Target sequence: MLKQRKPEYIEAPFPWAAPKRATVHSLEYLHSNRIGTISGLVQCQKCDESYEISYDLRQKFTEIASYISEHKSSMHDRAPTVWMNPALPDCKHCDQRNCMKPVISKKRSINWLFLFLGQMLGCCQTSELKYFCKHTKNHRTGAKDRVLHLTYLGIYKQLAPHWTP

Starting antibody Fv: VH: QVQLVQSGAEVKKPGSSVKVSCKASGGTRTFIFSSLSWVRQAPGQGLEWMGGIVIFLRITNYAQKFQGRVTITADESTSTAYMELSSLRSEDTAVYYCARRSLYTNEIVWGQGTTVTVSS VL: DIQMTQSPSSVSTSVGDRVTITCRASQDIGNGRAWYQQKPGKAPKLLIYDETTLASGVPSRFSGSGSGTDFTLTISTLQPEDFATYYCQQYKGVVRTFGGGTKVDIK

Computed backbone of the complex, before any changes:
């Protein structure tokens, strides 16, 4: 009996997401469609307040691209500490520092670009990162630091497929 | 199709500076997705990479030989890049090219070249 | 900066000949390498990038090969329009470098 394959196309969960699993639109597409601000939900781990925060696409991508350019050779295909243990935003309501965790939904609806720009992909579970790797043809098994590294570089490649740092 | 048009020929004295422009047309909305390089060629000599800019990132890199003498900038509002070379010497007499690589299509386009002559 | 040594500096040859041009990098440059063709008074034209990929519109008689630090451009059957100067380039590093060039002249 033949297995039914999953549909190739899905409803895009965000304007910056392609209608394909674990896929964000390129920087050129985002620019051409005037998408320069990327938002997502965060929740304070102390007071439970939730609100949307926004990132400037160009500023945040530039920070990550510069970091990768400087440090990629020293990573040895493993995520550095700053990716594994993300710095989180402060709560604007209760003034607790480093406490606003991203709200992470079902695997096919993960806000990949938001998590990437905020350098919060490390808040994902290993299974969620492995979902990204599976659907982007990165079939590496391994510990979280390896699949997190692949996820960062995978999203970078989707955004900027021909960029050399 | 993107085209690059460079500023006209210049004659300069030793010790002065020159600033060459490189204006993109036919693709100005995507100008910021450029890796733009400056390459020179002295008479009868080979190609020499001087430096480049990744415009979206505002990151410049220079060949060691030109570090401290060359400045590469871009004006996104006019889709124009600039290369300025200071403390000119007779050895700087060359044709100066800009070359753009699209960071999303990987296509490369060259400007027509700008002749800079340094003589006393 | 990565040094690029290109040889020969010139070759005299005939239409129909096979031409091989060699480049050596001072360190491993992976796939970050290209070949350019330049005719007098013209800007360079990209032939091959990422080691073996032909640029759009480049005839299949041009091919790239090699590994690590050593790589070649081959013109399998030289045509009249192929008399030009050829340059290798590396772009593995953020600082790009060109080889010294090879002038291919008619015999």
């Amino acid at each position: 009996m033949l297995k039914q394959r999953k549909p190739e196309y899905i409803e895009a969960p965000f304007p910056w997401a392609a209608p394909k699993r674990a896929t964000v639109h390129s920087l050129e597409y985002l620019h051409s469609n005037r998408i320069g601000t990327i938002s997502g939900l965060v929740q304070c781990q102390k007071c439970d307040e939730s609100y949307e925060i926004s990132y400037d696409l160009r500023q945040k991508f530039t920070e990550i691209a510069s970091y990768i350019s400087e440090h990629k050779s020293s990573m040895h295909d493993r995520a550095p500490t700053v990716w594994m243990n993300p710095a989180l935003p402060d709560c604007k309501h209760c003034d607790q520092r480093n406490c606003m965790k991203p709200v992470i939904s079902k695997k096919r609806s993960i806000n990949w670009l938001f998590l990437f720009l905020g350098q919060m992909l490390g808040c994902c579970q290993t299974s969620e990162l492995k979902y990204f790797c599976k659907h982007t043809k990165n079939h590496r098994t391994g510990a979280k630091d390896r699949v997190l590294h692949l996820t960062y570089l995978g999203i970078y490649k989707q955004l900027a497929p021909h960029w050399t740092p | 199709q993107v085209q690059l048009v460079q500023s006209g020929a210049e004659v300069k004295k030793p010790g002065s500076s020159v600033k060459v422009s490189c204006k993109a047309s036919g693709g100005t909305r995507t100008f910021i997705f450029s890796s733009l390089s400056w390459v020179r060629q002295a008479p009868g000599q080979g190609l020499e990479w001087m430096g480049g800019i990744v415009i979206f990132l505002r990151i410049t890199n220079y060949a060691q030989k030109f570090q401290g003498r060359v400045t590469i900038t871009a004006d996104e509002s006019t889709s124009t890049a600039y290369m300025e070379l200071s403390s000119l010497r007779s050895e700087d007499t060359a044709v100066y090219y800009c070359a753009r690589r699209s960071l999303y299509t990987n296509e490369i386009v060259w400007g027509q070249g700008t002749t800079v002559t340094v003589s006393s | 900066d990565i040094q690029m040594t290109q040889s020969p500096s010139s070759v005299s040859t005939s239409v129909g000949d096979r031409v091989t041009i060699t480049c050596r990098a001072s360190q491993d440059i992976g796939n970050g390498r290209a070949w350019y063709q330049q005719k007098p008074g013209k800007a360079p034209k990209l032939l091959i990038y990422d080691e073996t990929t032909l640029a759009s519109g480049v005839p299949s008689r041009f091919s790239g090969s090699g590994s690590g630090t050593d790589f070649t451009l081959t013109i399998s059957t030289l045509q009249p329009e192929d008399f030009a100067t050829y340059y290798c380039q590396q772009y593995k590093g953020v600082v790009r470098t060109f080889g010294g060039g090879t002038k291919v002249d008619i015999k």

The target is a DUF7086 domain-containing protein from Prunus. Its site joins two helical patches, L27 to H31 and L57 to S69, with a terminal loop carrying H162 and W163. Binder residues are marked HC (heavy chain) or LC (light chain) and numbered sequentially along each chain. All structures and outcomes here come from computational prediction, not measurement. Each mutant is built from and compared with the incumbent, the best design so far.

## Mutant 1

Q: HC F56 lies against target L27, R58, F61 and W163, and HC L103 also touches W163. What does HC F56I/L103G do?

A: It brings a large predicted loss, with no reliable pose. Removing a ring and a whole side chain probably strips hydrophobic cover from target W163.

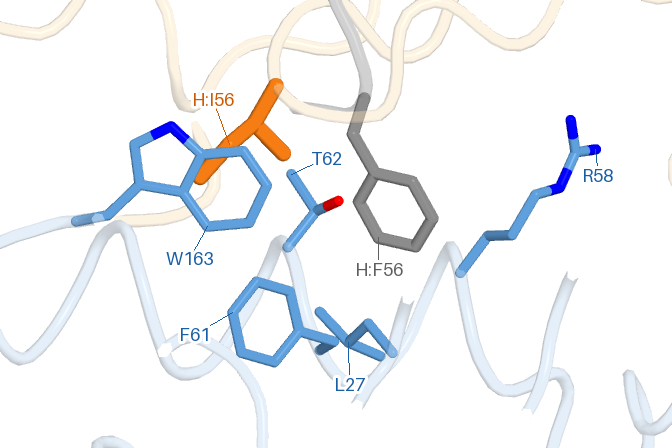
HC F56I, with the old side chain gray, the new one orange, and target residues including L27, F61 and W163 blue. Each close-up shows one of several predicted models, with close polar atoms joined by dashes; only those that persist from model to model count as bonds in the text.

## Mutant 2

Q: HC F33 contacts target L27, E28, H31 and W163, sharing that tryptophan with HC L103. The HC I55 backbone hydrogen-bonds to target R58, and HC R101 to the target H162 backbone. How does HC F33V/I55V/R101W/L103Y fare?

A: The predicted loss is large. The complex is too uncertain to single out a cause.

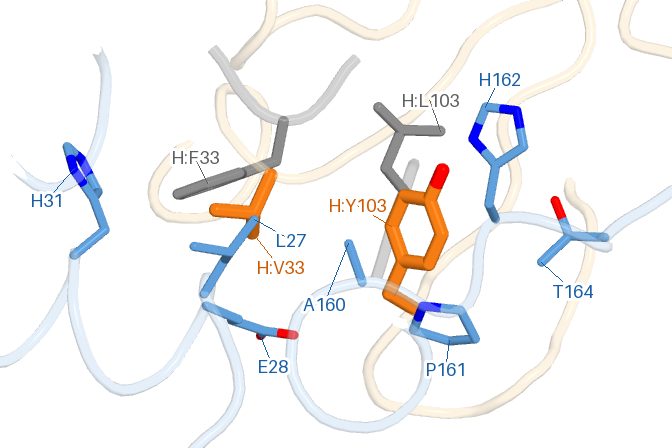
HC F33V/L103Y near target L27, E28, H31 and H162.

## Mutant 3

Q: HC L103 touches target W163, HC Y104 rests on target E28, and HC T105 grazes target H162. What follows from HC L103V/Y104N/T105I?

A: A large predicted loss follows. HC V103 reaches target A160 and HC N104 hydrogen-bonds to target E28, but HC R101 loses its bond to target H162. These shifts do not clearly explain so large a drop.

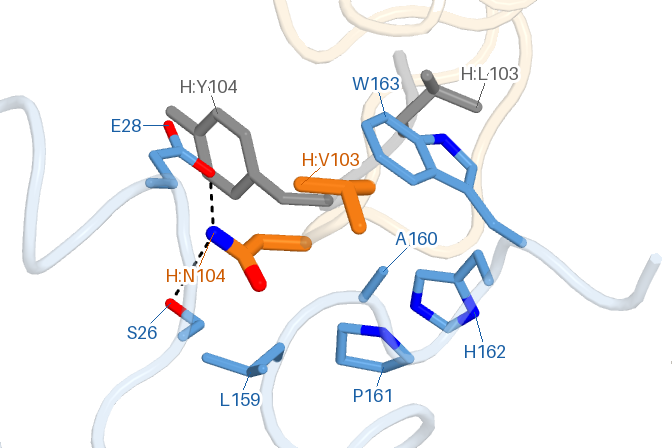
HC L103V/Y104N near target E28, A160 and W163.

## Mutant 4

Q: HC F33 and V54 both meet target W163, while HC R101 bonds to target H162. What about HC F33N/V54P/R101F?

A: This gives a large predicted loss and no dependable placement. Lost aromatic packing, a proline-constrained backbone or the missing hydrogen-bond donor could each contribute.

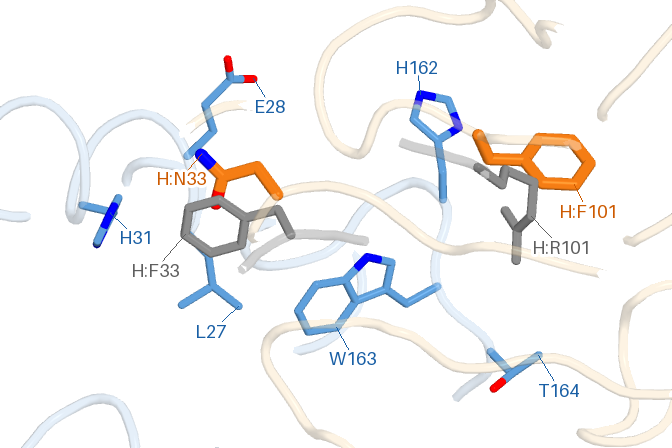
HC F33N/R101F near target H31, H162 and W163.

## Mutant 5

Q: HC F33 bridges the target's L27 helix and W163, and HC Y104 leans on target E28. How does HC F33M/Y104I compare?

A: It suffers a large predicted loss. HC I104 preserves the tyrosine's contacts, but HC M33 keeps only target W163. A flexible chain may span this gap less well than a flat ring.

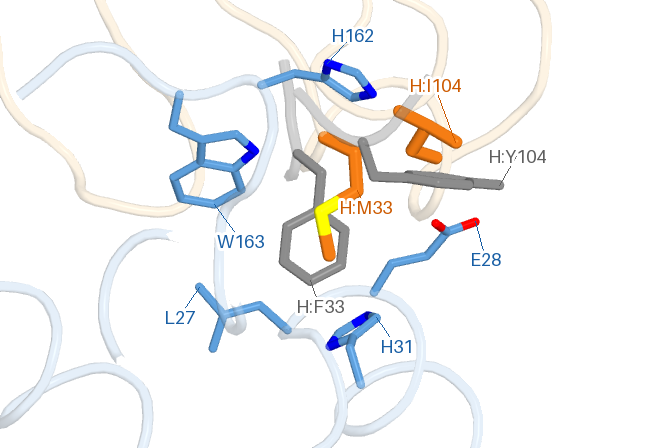
HC F33M/Y104I near target L27, E28 and W163.

## Mutant 6

Q: HC F33 sits against target L27, E28, H31 and W163, while LC R96 has no lasting contact. What happens with HC F33Y and LC R96N?

A: The result is a predicted loss. HC Y33 hydrogen-bonds to target H31 but leaves L27 and E28, and HC T30 and I32 lose their packing. The hydroxyl may displace the ring, though the LC mutation could also matter.

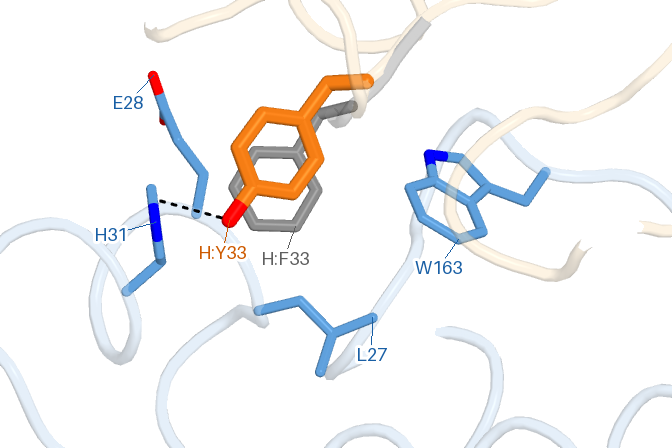
HC F33Y near target L27, E28, H31 and W163.

## Mutant 7

Q: HC F33 and V54 share target W163. What comes of HC F33Y/V54F?

A: A large predicted loss, with the binding geometry unresolved. Two enlarged side chains may crowd the tryptophan.

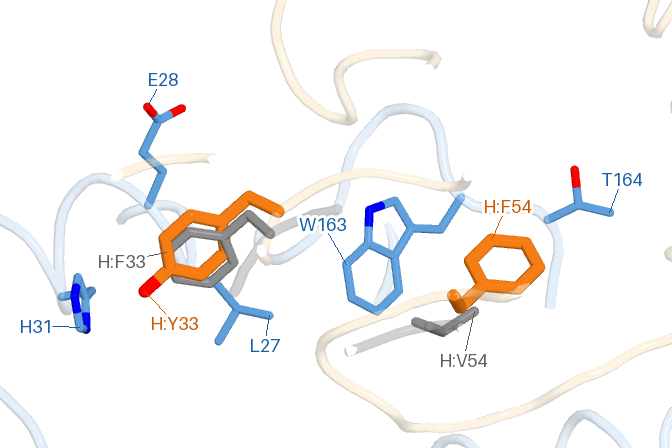
HC F33Y/V54F near target H31 and W163.

## Mutant 8

Q: HC R58 lies near another positive charge, target R58, and HC N106 touches target H162. What does HC R58W/N106T do?

A: It produces a predicted loss. HC W58 lies against target R58 and HC T106 retains target H162, whose backbone now bonds to HC L103 instead of HC R101. Removing the apparent repulsion is not enough, and the cause is unclear.

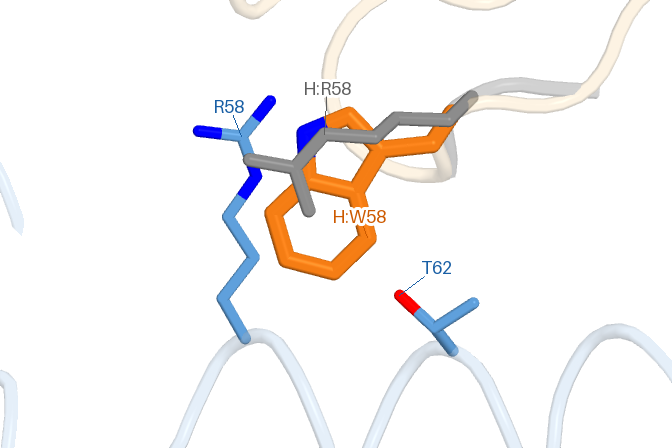
HC R58W near target R58 and T62.

## Mutant 9

Q: HC T30 touches target E28, HC L57 covers target F61, T62, A65 and W163, and HC S102 and L103 border the target's terminal loop. How does HC T30L/L57N/S102W/L103W fare?

A: The predicted loss is large, and no trustworthy pose emerges. Adjacent tryptophans may be too bulky, and asparagine may suit the leucine's patch poorly.

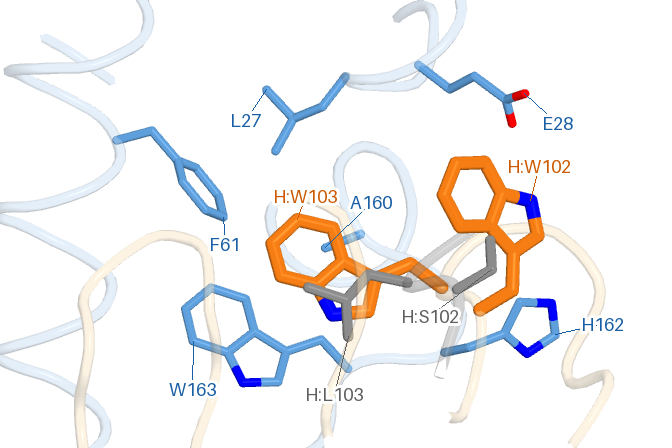
HC S102W/L103W near target L27, H162 and W163.

## Mutant 10

Q: HC I32 meets target H31, HC L57 lies on the target's F61 helix, and HC R58 neighbours target R58. What about HC I32Y/L57N/R58Q?

A: Another large predicted loss results, without a reliable complex. HC L57N now appears in two such mutants, though never alone.

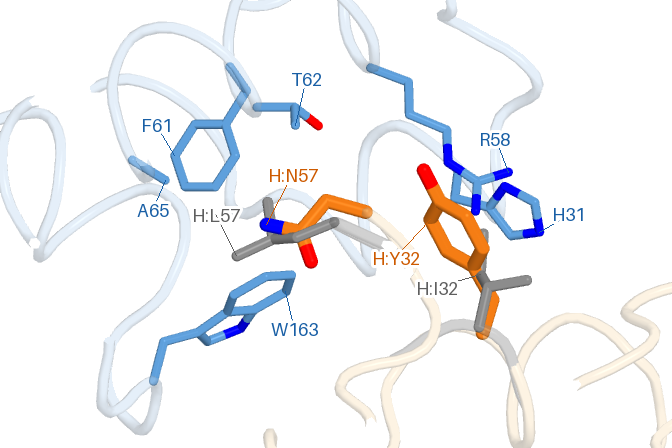
HC I32Y/L57N, laid onto the incumbent's pose, near target H31, F61 and T62.

## Mutant 11

Q: HC F56 and L57 both contact target F61 and W163, and HC Y104 rests on target E28. What follows from HC F56Y/L57T/Y104D?

A: A predicted gain makes this the incumbent. HC Y56 holds target L27, R58 and F61, while HC T57 gives up target A65 and HC I59 picks up target A65 and S66. HC D104 hydrogen-bonds to target S26 despite the like charge of target E28. Keeping the ring while shortening its neighbour may seat the loop better, but no mutation is isolated.

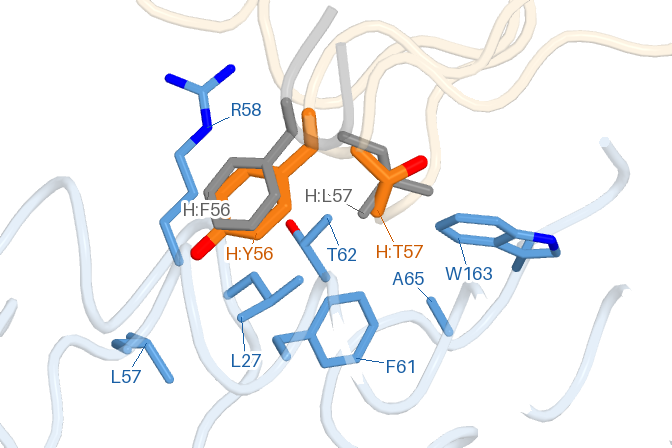
HC F56Y/L57T near target R58, F61, T62 and W163.

## Mutant 12

Q: HC R101 now only grazes target H162 and T164. HC L103 touches target W163 and bonds backbone to backbone with H162. How does HC R101E/L103M compare?

A: It earns a predicted gain, and both mutations carry forward. HC M103 keeps the leucine's contacts and adds target A160, while HC E101 makes no lasting contact. Methionine's reach may help, as might the charge reversal indirectly.

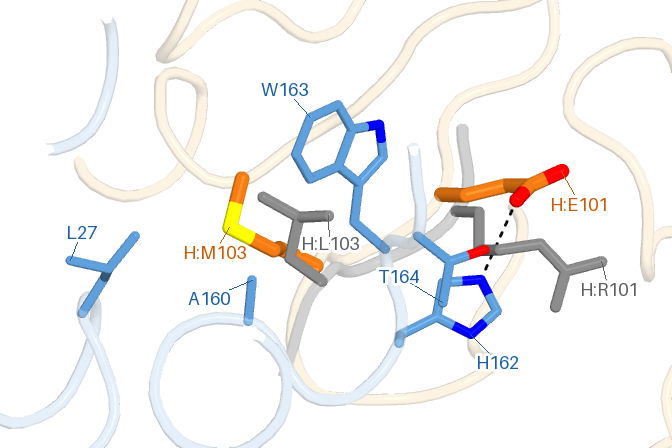
HC R101E/L103M near target A160, H162 and W163.

## Mutant 13

Q: HC V54 touches target W163, and HC E101 has no steady partner on the target. What does HC V54D/E101K do?

A: The outcome is a predicted loss. HC D54 leaves target W163, and HC K101 merely brushes target H162. A carboxylate probably suits the indole surface poorly, although the lysine may share the blame.

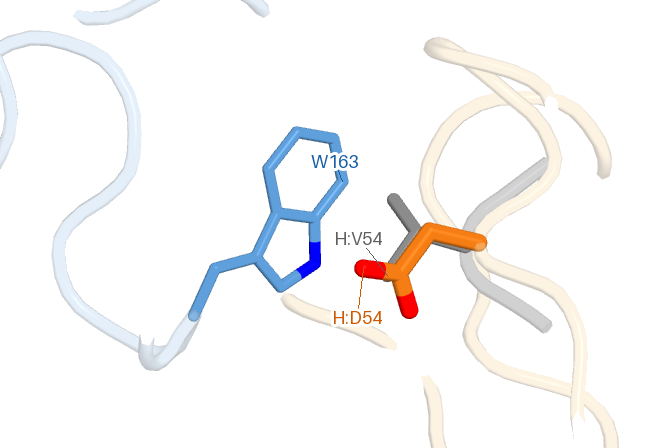
HC V54D near target W163.

## Mutant 14

Q: HC T30 grazes target E28. Target H162 is brushed by HC S102 and hydrogen-bonded by HC N106, while HC I108 has no stable contact. What comes of HC T30S/S102Y/N106P/I108V?

A: A predicted gain, so all four join the incumbent. HC S30 and Y102 touch only lightly, and HC P106 gives up the bond. HC M103 trades target A160 for E28, and HC D104 reaches target P161, suggesting that a reshaped loop is responsible.

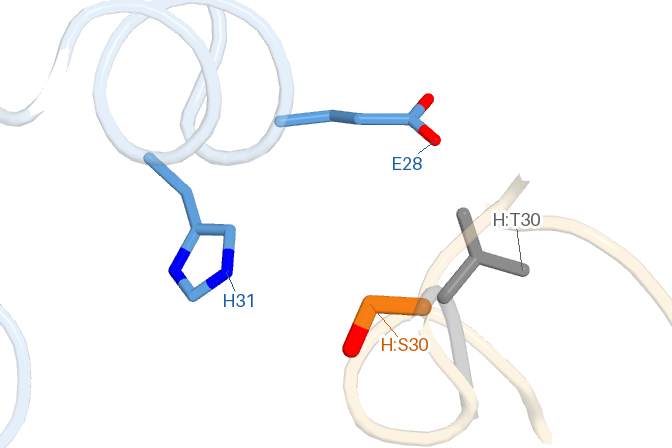
HC T30S near target E28 and H31.

## Mutant 15

Q: HC M103 spans target S26, L27, E28 and W163. LC G32 has no lasting contact, and LC K92 skims target T164. What happens with HC M103V and LC G32Y/K92D?

A: The prediction is essentially unchanged, so the incumbent stays. HC V103 keeps target W163 and the H162 backbone bond, swapping the other contacts for A160. LC Y32 grazes target K157, and LC V94 leaves target T164. The retained contacts may be the important ones, or opposing effects may cancel.

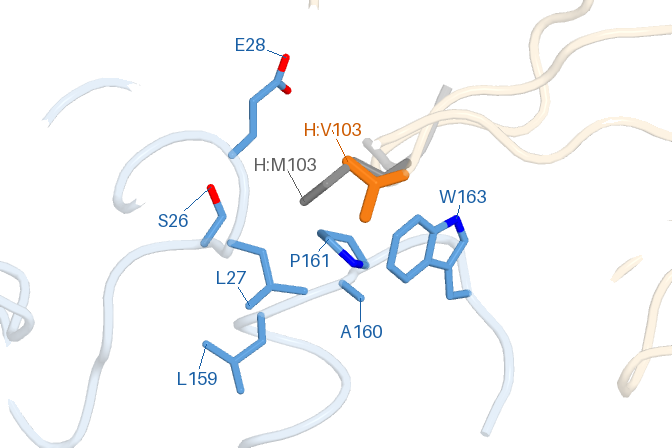
HC M103V near target L27, A160 and W163.

## The resulting design

The best design is mutant 14, a large predicted gain over the start. It carries HC T30S/F56Y/L57T/R101E/S102Y/L103M/Y104D/N106P/I108V and an unchanged LC.

Final sequence: VH: QVQLVQSGAEVKKPGSSVKVSCKASGGTRSFIFSSLSWVRQAPGQGLEWMGGIVIYTRITNYAQKFQGRVTITADESTSTAYMELSSLRSEDTAVYYCAREYMDTPEVVWGQGTTVTVSS VL: DIQMTQSPSSVSTSVGDRVTITCRASQDIGNGRAWYQQKPGKAPKLLIYDETTLASGVPSRFSGSGSGTDFTLTISTLQPEDFATYYCQQYKGVVRTFGGGTKVDIK

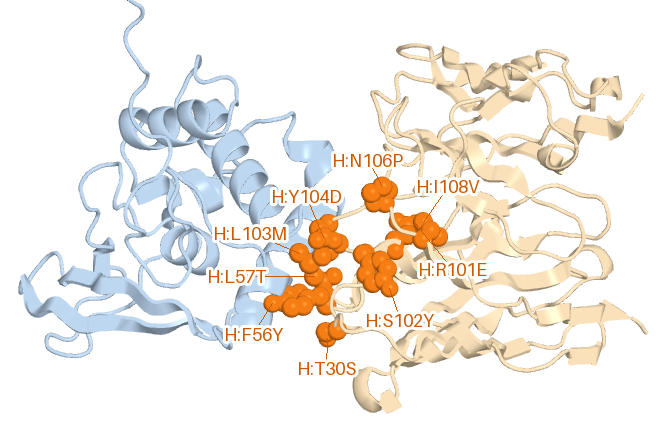
The final complex, with the target pale blue, the binder pale orange and the mutated side chains as orange spheres.

The predictions favor hydrophobic cover over target L27, F61 and W163: phenylalanine at HC 33, valine at HC 54, an aromatic ring at HC 56, and a moderately sized nonpolar residue such as methionine or valine at HC 103. Compact HC T57 and nonpolar HC I59 follow the target helix from F61 to S69.

Polar contacts frame this modelled core. Target R58 bonds to the HC I55 and Y56 backbones and forms a salt bridge with HC E76. Target E28 pairs with HC R29, and target H162 bonds to the HC M103 backbone.

Because mutations always come in groups, the warnings are tentative. The predictions disfavor replacing HC F33, removing the ring at HC 56, and placing charge, proline or bulk at HC 54, asparagine at HC 57, or glycine or a large aromatic at HC 103.